Engineer: This site on an actinomycete acyl carrier protein mixes exposed nonpolar side chains with charges of both signs. How does an antibody Fv cover the greasy parts without stranding a charge away from water?

The target sequence is: MPTERVLVDEEILSRLLDIAYDVLGIECDPQGNFFEYGDSLAATQMCSLATNRHGWNITARDVFAWESFTLLAGAIERDEAEREALERKRET

The starting Fv is: VH: QVQLVQSGAEVKKPGASVKVSCKASGYTFTGSLINWMRQAPGQGLEWMGWINPGTRIKTYADKFQGRVTFTLDTSISTAYMELSRLRSDDTAVYYCAREPLVTTERGLNYWGQGTLVTVSS VL: DVVMTQSPLSLPVTLGQPASISCRSSQSLDDLIGNTNLHWYLQKPGQSPQLLIYLVSNRASGVPDRFSGSGSGTDFTLKISRVEAEDVGVYYCMQSNGFPDTFGQGTKLEIK

Computed backbone of the complex, before any changes:
């Protein structure tokens, strides 16, 4: 039943978990360590899909450094916000 | 503006330890990696490792494993590098640098001013 | 370790003339997502290094367009189309593809 479901507020997290499902064939815990489920090849495949689908140029180093899907999604969100702010400065 | 401000020069004897600080401002401290490098006088740059202030995950280059420790105080947006069992060939300028995530400029895009550590008997 | 070899190590140049610095890696710097993890830094006299070029050919913010980078795989070049006095310093290539991250030995650019 969806009444006890924890809503995911971040669209980025949802997209990242969808990619992980496509690569690994399982539903990962958003708070879990990616390398509990997959290896470095799987992480690279996930990064390739992230680039192709969403323009996120994350690397396996980023997956390792940010540990969980939730933390990595937060890092992507902050990085996109910083890039948008830089682009606004250049346009003025 | 992004700034990394490091602690001042230090003079140490062989066998001692040194702890260099790197205070960040102008960006979300927990949103980027901090890398540490050093440069011996008249020589090139050497990478020592990085720490993620957001996760506290850290990686040391093998050469420094067992002698270097990276720590943080996120309440003051400060990273620390401690190098123990100092030798005269540890005399160098030590740098911290920011490594952003992929969608901004990659690479070490902001560097601290450097901290000279002199190890002499 | 990935070895980064720069040439020349010393580069005297006449003002206004072009300059070219080579960097070679012992392994390919291409990653599986299509990036080539090669970067260039300039350390001006008495200063910290500054990012010049990232991912082979992208100029960092504020870097003049007389600087350009090129290359692929293991063989990379930094070019300065017209050297100015402010370009004096030591140029380093750096790879962030293999562990540990490694720098080239540096190329000292000087005005003749």
């Amino acid at each position: 039943m969806p009444t006890e479901r924890v809503l995911v507020d971040e669209e980025i997290l949802s997209r990242l978990l969808d990619i992980a499902y496509d690569v690994l064939g399982i539903e990962c815990d958003p708070q879990g360590n990616f390398f509990e489920y997959g290896d470095s090849l799987a992480a690279t495949q996930m990064c390739s899909l992230a680039t192709n689908r969403h323009g996120w140029n994350i690397t396996a180093r980023d997956v390792f450094a940010w540990e969980s899907f939730t933390l990595l999604a937060g890092a992507i969100e902050r990085d996109e916000a910083e890039r948008e702010a830089l682009e606004r400065k250049r346009e003025t | 503006q992004v700034q990394l401000v490091q602690s001042g020069a230090e003079v140490k004897k062989p066998g001692a330890s040194v702890k260099v600080s790197c205070k960040a401002s102008g960006y979300t401290f927990t949103g980027s990696l901090i890398n540490w490098m050093r440069q011996a006088p008249g020589q090139g740059l050497e990478w020592m490792g990085w720490i993620n202030p957001g996760t506290r995950i850290k990686t040391y280059a093998d050469k420094f494993q067992g002698r270097v420790t990276f720590t943080l105080d996120t309440s003051i947006s400060t990273a620390y590098m401690e190098l123990s069992r100092l030798r005269s060939d540890d005399t160098a300028v030590y740098y911290c640098a920011r490594e952003p995530l992929v969608t901004t400029e990659r690479g070490l895009n902001y560097w601290g001013q450097g901290t000279l550590v002199t190890v002499s008997s | 370790d990935v070895v980064m070899t720069q040439s020349p190590l010393s580069l005297p140049v006449t003002l206004g003339q072009p300059a070219s610095i080579s960097c070679r890696s012992s392994q390919s710097l291409d990653d599986l997502i299509g990036n080539t993890n090669l970067h260039w830094y300039l350390q001006k006299p008495g200063q910290s290094p500054q990012l010049l070029i990232y991912l082979v050919s992208n100029r960092a913010s504020g870097v003049p367009d007389r600087f350009s980078g090129s290359g692929s795989g293991t063989d990379f070049t930094l070019k300065i189309s017209r050297v100015e006095a402010e370009d004096v310093g030591v140029y380093y290539c750096m790879q962030s593809n293999g562990f540990p991250d490694t720098f080239g030995q540096g190329t000292k650019l000087e005005i003749k």

Analyst: Comparing variants is a way to find out. The structures and binding changes all come from computational prediction, with nothing measured at the bench. HC and LC mark the binder's heavy and light chains, and numbering runs sequentially along each chain.

Engineer: Does HC Asn52His bind more tightly or more loosely than the starting design?

Analyst: More tightly, by prediction, so it becomes the current lead. In CDR-H2, the asparagine hydrogen-bonds to the backbone of target Ala65 and touches target Trp66. Histidine gives up that bond but rests against both residues, so its ring may fit this patch better. Contacts also shift elsewhere: HC Val102 gains a backbone hydrogen bond to target Asp62, while HC Arg98 loses its salt bridge to target Glu82.

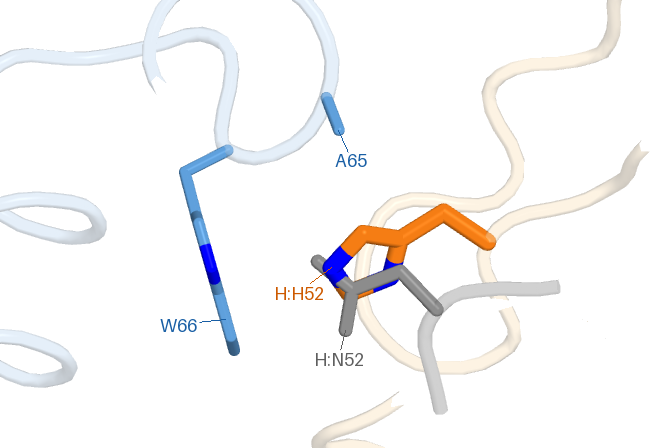
HC Asn52His beside target Ala65 and Trp66, with the old side chain gray, the new one orange and target residues blue. Only one of the repeated predictions is pictured each time, with dashes for its possible hydrogen bonds; the discussion ignores those that don't recur across predictions.

Engineer: Does HC Leu101Asn make it a weaker binder?

Analyst: Yes, it is predicted to be far weaker. This CDR-H3 leucine lies against target Asp62 and Trp66. The variant cannot be placed reliably, so its contacts are unknown, but a polar amide is plausibly a poor substitute for leucine's nonpolar surface.

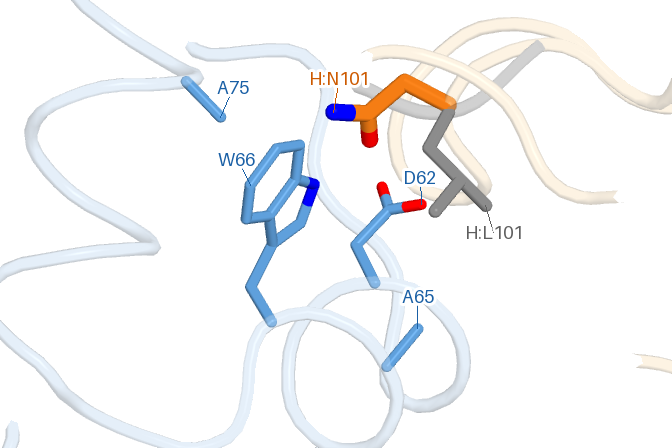
HC Leu101Asn laid onto the current lead's pose, near target Asp62, Ala65, Trp66 and Ala75.

Engineer: Does HC Leu33Phe weaken or strengthen the grip?

Analyst: It greatly weakens the predicted grip. The leucine, in CDR-H1, only grazes target Arg61 and Ala65, and with phenylalanine no dependable binding arrangement emerges. The ring may be too bulky, though the contacts do not establish that.

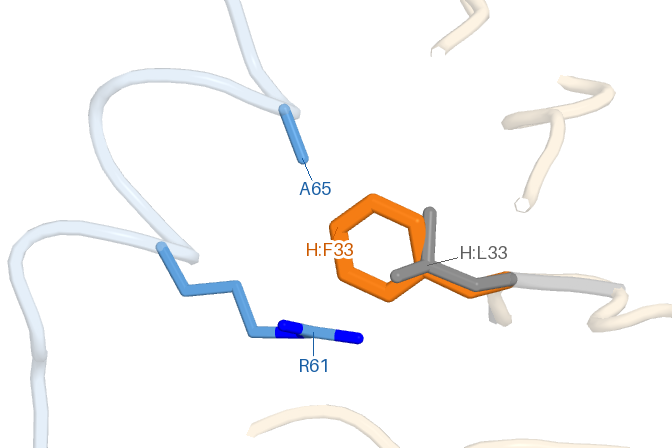
HC Leu33Phe laid onto the current lead's pose, beside target Arg61 and Ala65.

Engineer: Is binding tighter or looser with HC Arg106Tyr?

Analyst: Looser, as modelled. This CDR-H3 arginine forms a salt bridge with target Asp62 and a hydrogen bond to the backbone of target Asn57. Tyrosine trades these for contact with target Thr59, which apparently cannot repay the lost polar pairing.

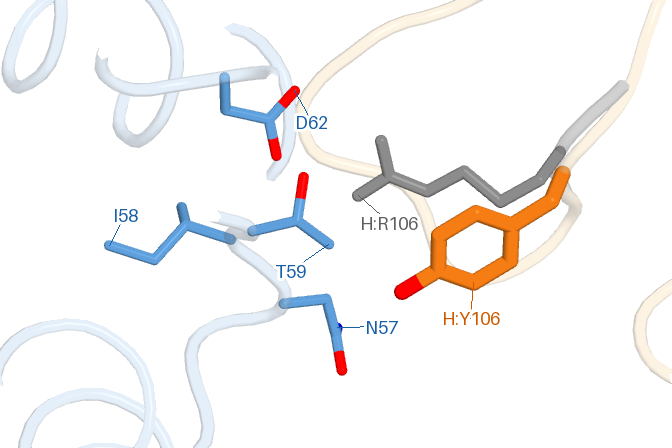
HC Arg106Tyr with target Asn57, Ile58, Thr59 and Asp62.

Engineer: Is HC Gly31Asp a weaker binder?

Analyst: No, it is predicted to be far stronger, and the edit joins HC Asn52His in the current lead. Glycine in CDR-H1 hardly reaches target Trp66. Aspartate settles against that ring and forms a salt bridge with target Arg78. The likely benefit is added contact and a matched charge where there was no side chain.

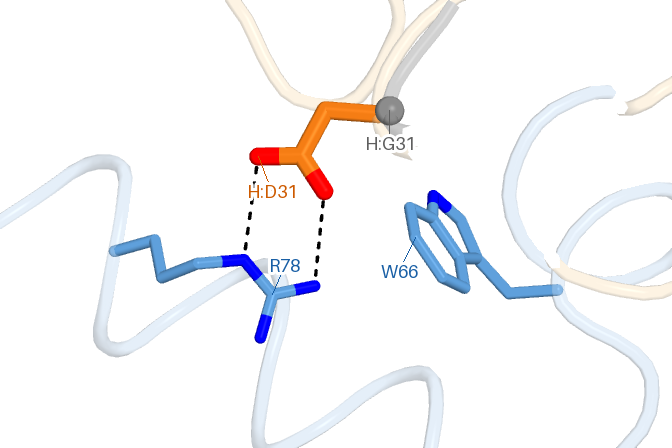
HC Gly31Asp with target Trp66 and Arg78.

Engineer: What does HC Arg106Val do to the grip?

Analyst: It sharply weakens the computed grip. Arginine's links to target Asn57 and Asp62 disappear, and valine keeps no consistent contact with the target. Being short and uncharged, it presumably can neither span the gap nor pair with the carboxylate.

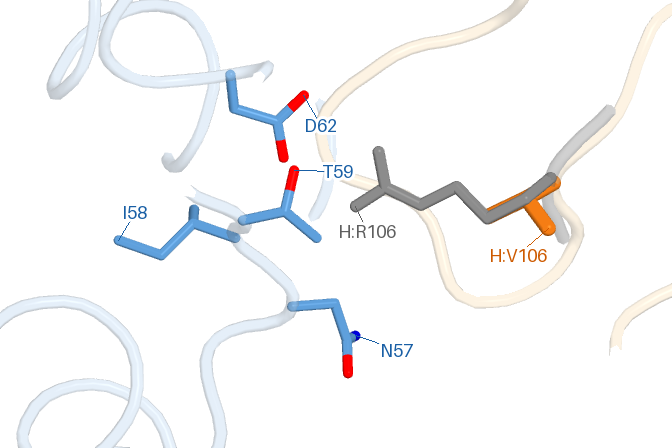
HC Arg106Val with target Asn57, Ile58, Thr59 and Asp62.

Engineer: Does HC Ile57Met + LC Ile33Trp bind more tightly or more loosely than the current lead?

Analyst: More loosely, the prediction says. Methionine in CDR-H2 keeps isoleucine's contacts with target Phe64 and Glu67. In CDR-L1, tryptophan still meets target Cys47 and Thr59 but exchanges target Thr44 and Ser48 for Ala43 and Ala60. The large ring may fit awkwardly, but neither edit can be blamed alone.

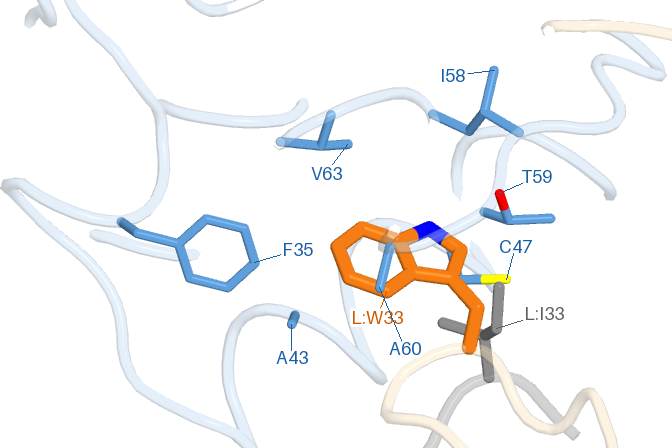
LC Ile33Trp, with the old binder laid onto the new pose, near target residues including Ala43, Cys47, Thr59 and Ala60.

Engineer: Does HC His52Glu + HC Ile57Tyr give a weaker binder?

Analyst: Yes, much weaker in the prediction. In the current lead, the histidine covers target Ala65 and Trp66, and the isoleucine meets target Phe64 and Glu67. The variant's placement is too uncertain to read. An acid near target Glu67 could be repelled, or tyrosine could crowd the patch, but the effects are not separated.

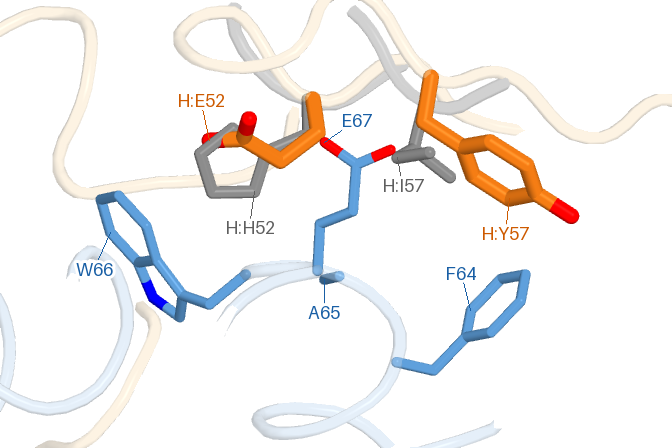
HC His52Glu + HC Ile57Tyr laid onto the current lead's pose, with target Phe64, Ala65, Trp66 and Glu67.

Engineer: Does LC Ile33Asn + LC Asn37Phe weaken or strengthen the hold?

Analyst: It strengthens the predicted hold, and both CDR-L1 edits enter the current lead. LC Ile33 touches target Thr44, Cys47, Ser48 and Thr59, whereas its replacement retains only Ser48. LC Asn37 has no lasting target contact, but phenylalanine there reaches target Thr59. LC Leu32 also lets go of target Thr44. Relocating the loop's nonpolar bulk may suit this surface, though the credit belongs to the pair.

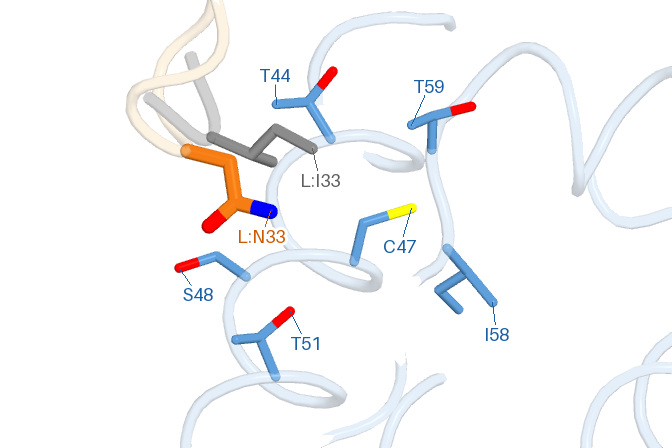
LC Ile33Asn with target residues including Thr44, Cys47, Ser48 and Thr59.

Engineer: Is HC Arg106Asn tighter or looser?

Analyst: It is expected to bind more loosely. Asparagine makes no stable target contact, leaving arginine's bonds to target Asn57 and Asp62 unreplaced. Taken with tyrosine and valine, this suggests the position needs both reach and positive charge.

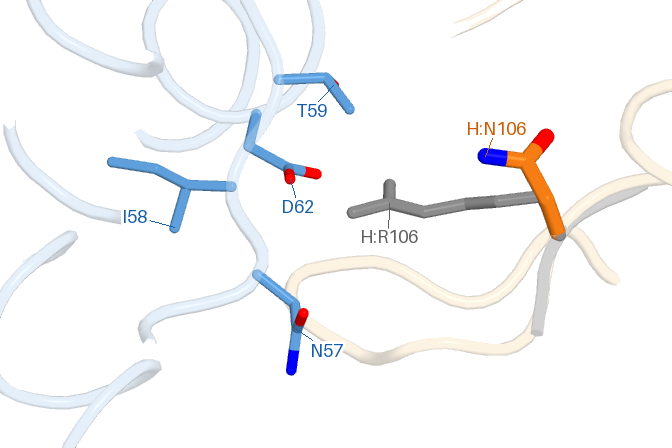
HC Arg106Asn with target Asn57, Ile58, Thr59 and Asp62.

Engineer: Does LC Asp31Leu make binding weaker?

Analyst: Yes, modelled binding is weaker. The CDR-L1 aspartate sits against target Thr44, while leucine finds no steady partner. A greasy side chain may simply be left facing water, where a carboxylate is more comfortable.

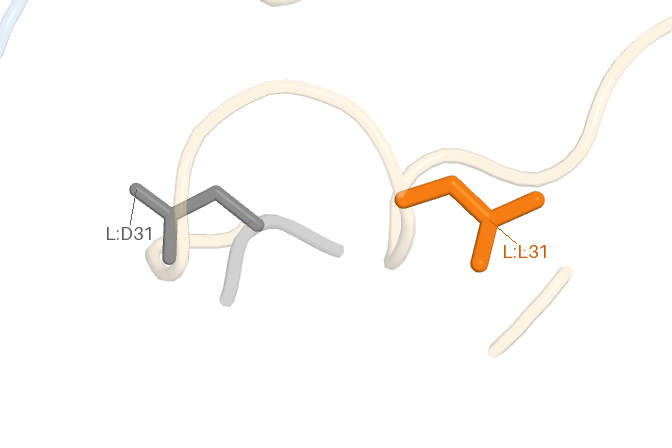
LC Asp31Leu, with the old binder laid onto the new pose and no target residue close enough to draw.

Engineer: Which way does LC Asp101Tyr move the grip?

Analyst: It weakens the predicted grip. This CDR-L3 aspartate forms a salt bridge with target Arg61. Tyrosine hydrogen-bonds to the same arginine and lies against it, but is neutral. Matching the charge seems to matter more here than adding contact surface.

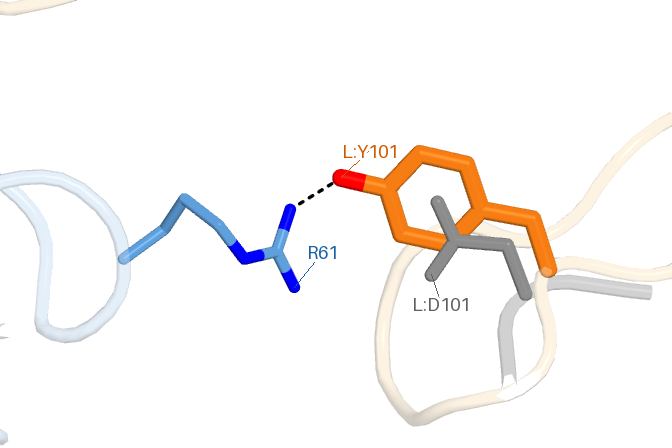
LC Asp101Tyr with target Arg61.

Engineer: Does HC Val102Arg bind more tightly or more loosely?

Analyst: Far more loosely, as computed. The CDR-H3 valine nestles among target Ile58, Asp62, Ala75, Ile76 and Asp79, with its backbone hydrogen-bonded to Asp62. Arginine merely brushes target Asp79, and neighbouring HC Thr103 loses its backbone bond to target Asn57. Despite the nearby acids, this recess appears to favor a compact nonpolar group.

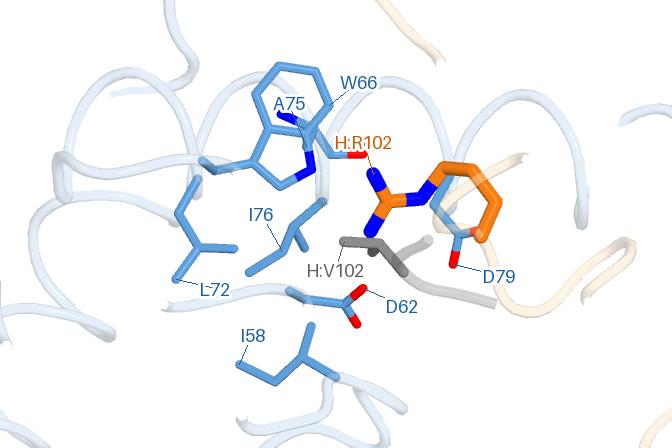
HC Val102Arg with target residues including Ile58, Asp62, Ala75, Ile76 and Asp79.

Engineer: Is HC Thr55Ile + LC Asp101Glu a weaker binder?

Analyst: Yes, predicted binding is much weaker, and there is no trustworthy structure to inspect. The CDR-H2 threonine hydrogen-bonds to the backbone of target Ala65 and touches target Trp66 and Glu67, and isoleucine lacks its hydroxyl. Glutamate keeps the charge that pairs with target Arg61, but its extra length could spoil the geometry. Either edit, or both, may be responsible.

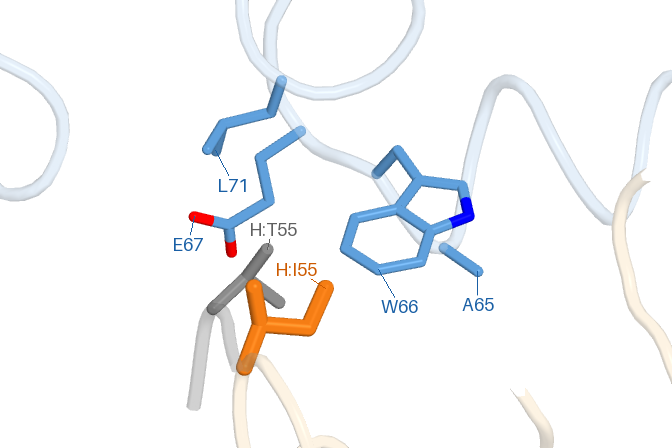
HC Thr55Ile with target Ala65, Trp66, Glu67 and Leu71.

Engineer: Does HC His52Val weaken or strengthen the grip?

Analyst: It greatly weakens the modelled grip. Valine keeps histidine's contact with target Ala65 but misses target Trp66, and HC Asp31 loses touch with that tryptophan too. Asparagine and histidine both reach the ring, so a short, branched side chain probably has an unsuitable shape.

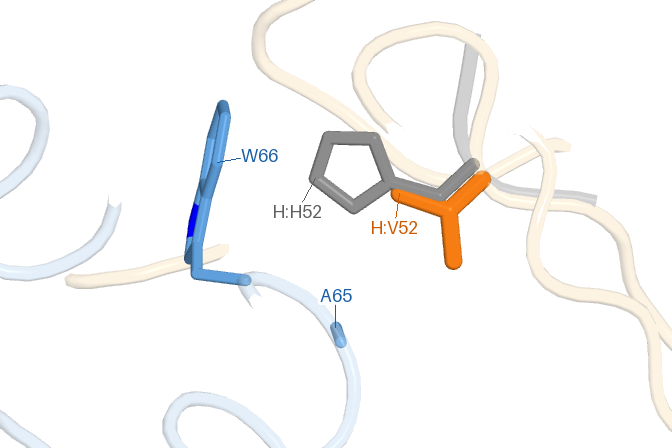
HC His52Val with target Ala65 and Trp66.

Engineer: Which design ranks highest overall?

Analyst: The one carrying HC Gly31Asp + HC Asn52His + LC Ile33Asn + LC Asn37Phe. It is predicted to bind far better than the start, and its interface is modelled with confidence.

Its sequence is: VH: QVQLVQSGAEVKKPGASVKVSCKASGYTFTDSLINWMRQAPGQGLEWMGWIHPGTRIKTYADKFQGRVTFTLDTSISTAYMELSRLRSDDTAVYYCAREPLVTTERGLNYWGQGTLVTVSS VL: DVVMTQSPLSLPVTLGQPASISCRSSQSLDDLNGNTFLHWYLQKPGQSPQLLIYLVSNRASGVPDRFSGSGSGTDFTLKISRVEAEDVGVYYCMQSNGFPDTFGQGTKLEIK

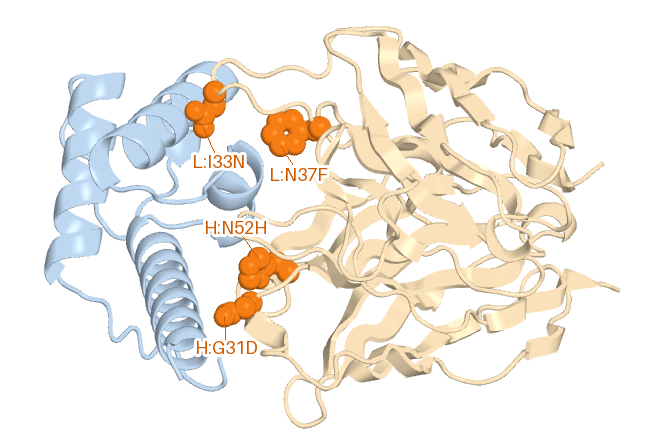
The whole final complex, with the target pale blue, the binder pale orange and side chains that differ from the start as orange spheres.

Engineer: So what does this target want from a binder?

Analyst: The predictions favor opposite charges placed within reach of the target's own: HC Asp31 for target Arg78, HC Arg106 for target Asp62, and LC Asp101 for target Arg61. HC Glu99 also pairs with target Arg61, though no variant tests it.

Between the charges, they favor closely fitted shapes. That means compact, nonpolar HC Val102 by target Ile58, Ala75 and Ile76, with HC Leu101 beside it, and the HC His52 ring against target Ala65 and Trp66. LC Asp31 is preferred over leucine by target Thr44, and LC Asn33 and Phe37 are favored as a pair by target Ser48 and Thr59. HC Trp50, Thr55 and Ile57 line the target's Phe64 to Glu67 stretch, although their individual worth is unresolved.

The predictions argue against neutralizing the salt-bridge partners, putting polar or charged groups at HC 101 or 102, shrinking HC 52 to valine, or enlarging HC 33 to phenylalanine. A nearby opposite charge on the target seems to help only when the side chain also fits the space.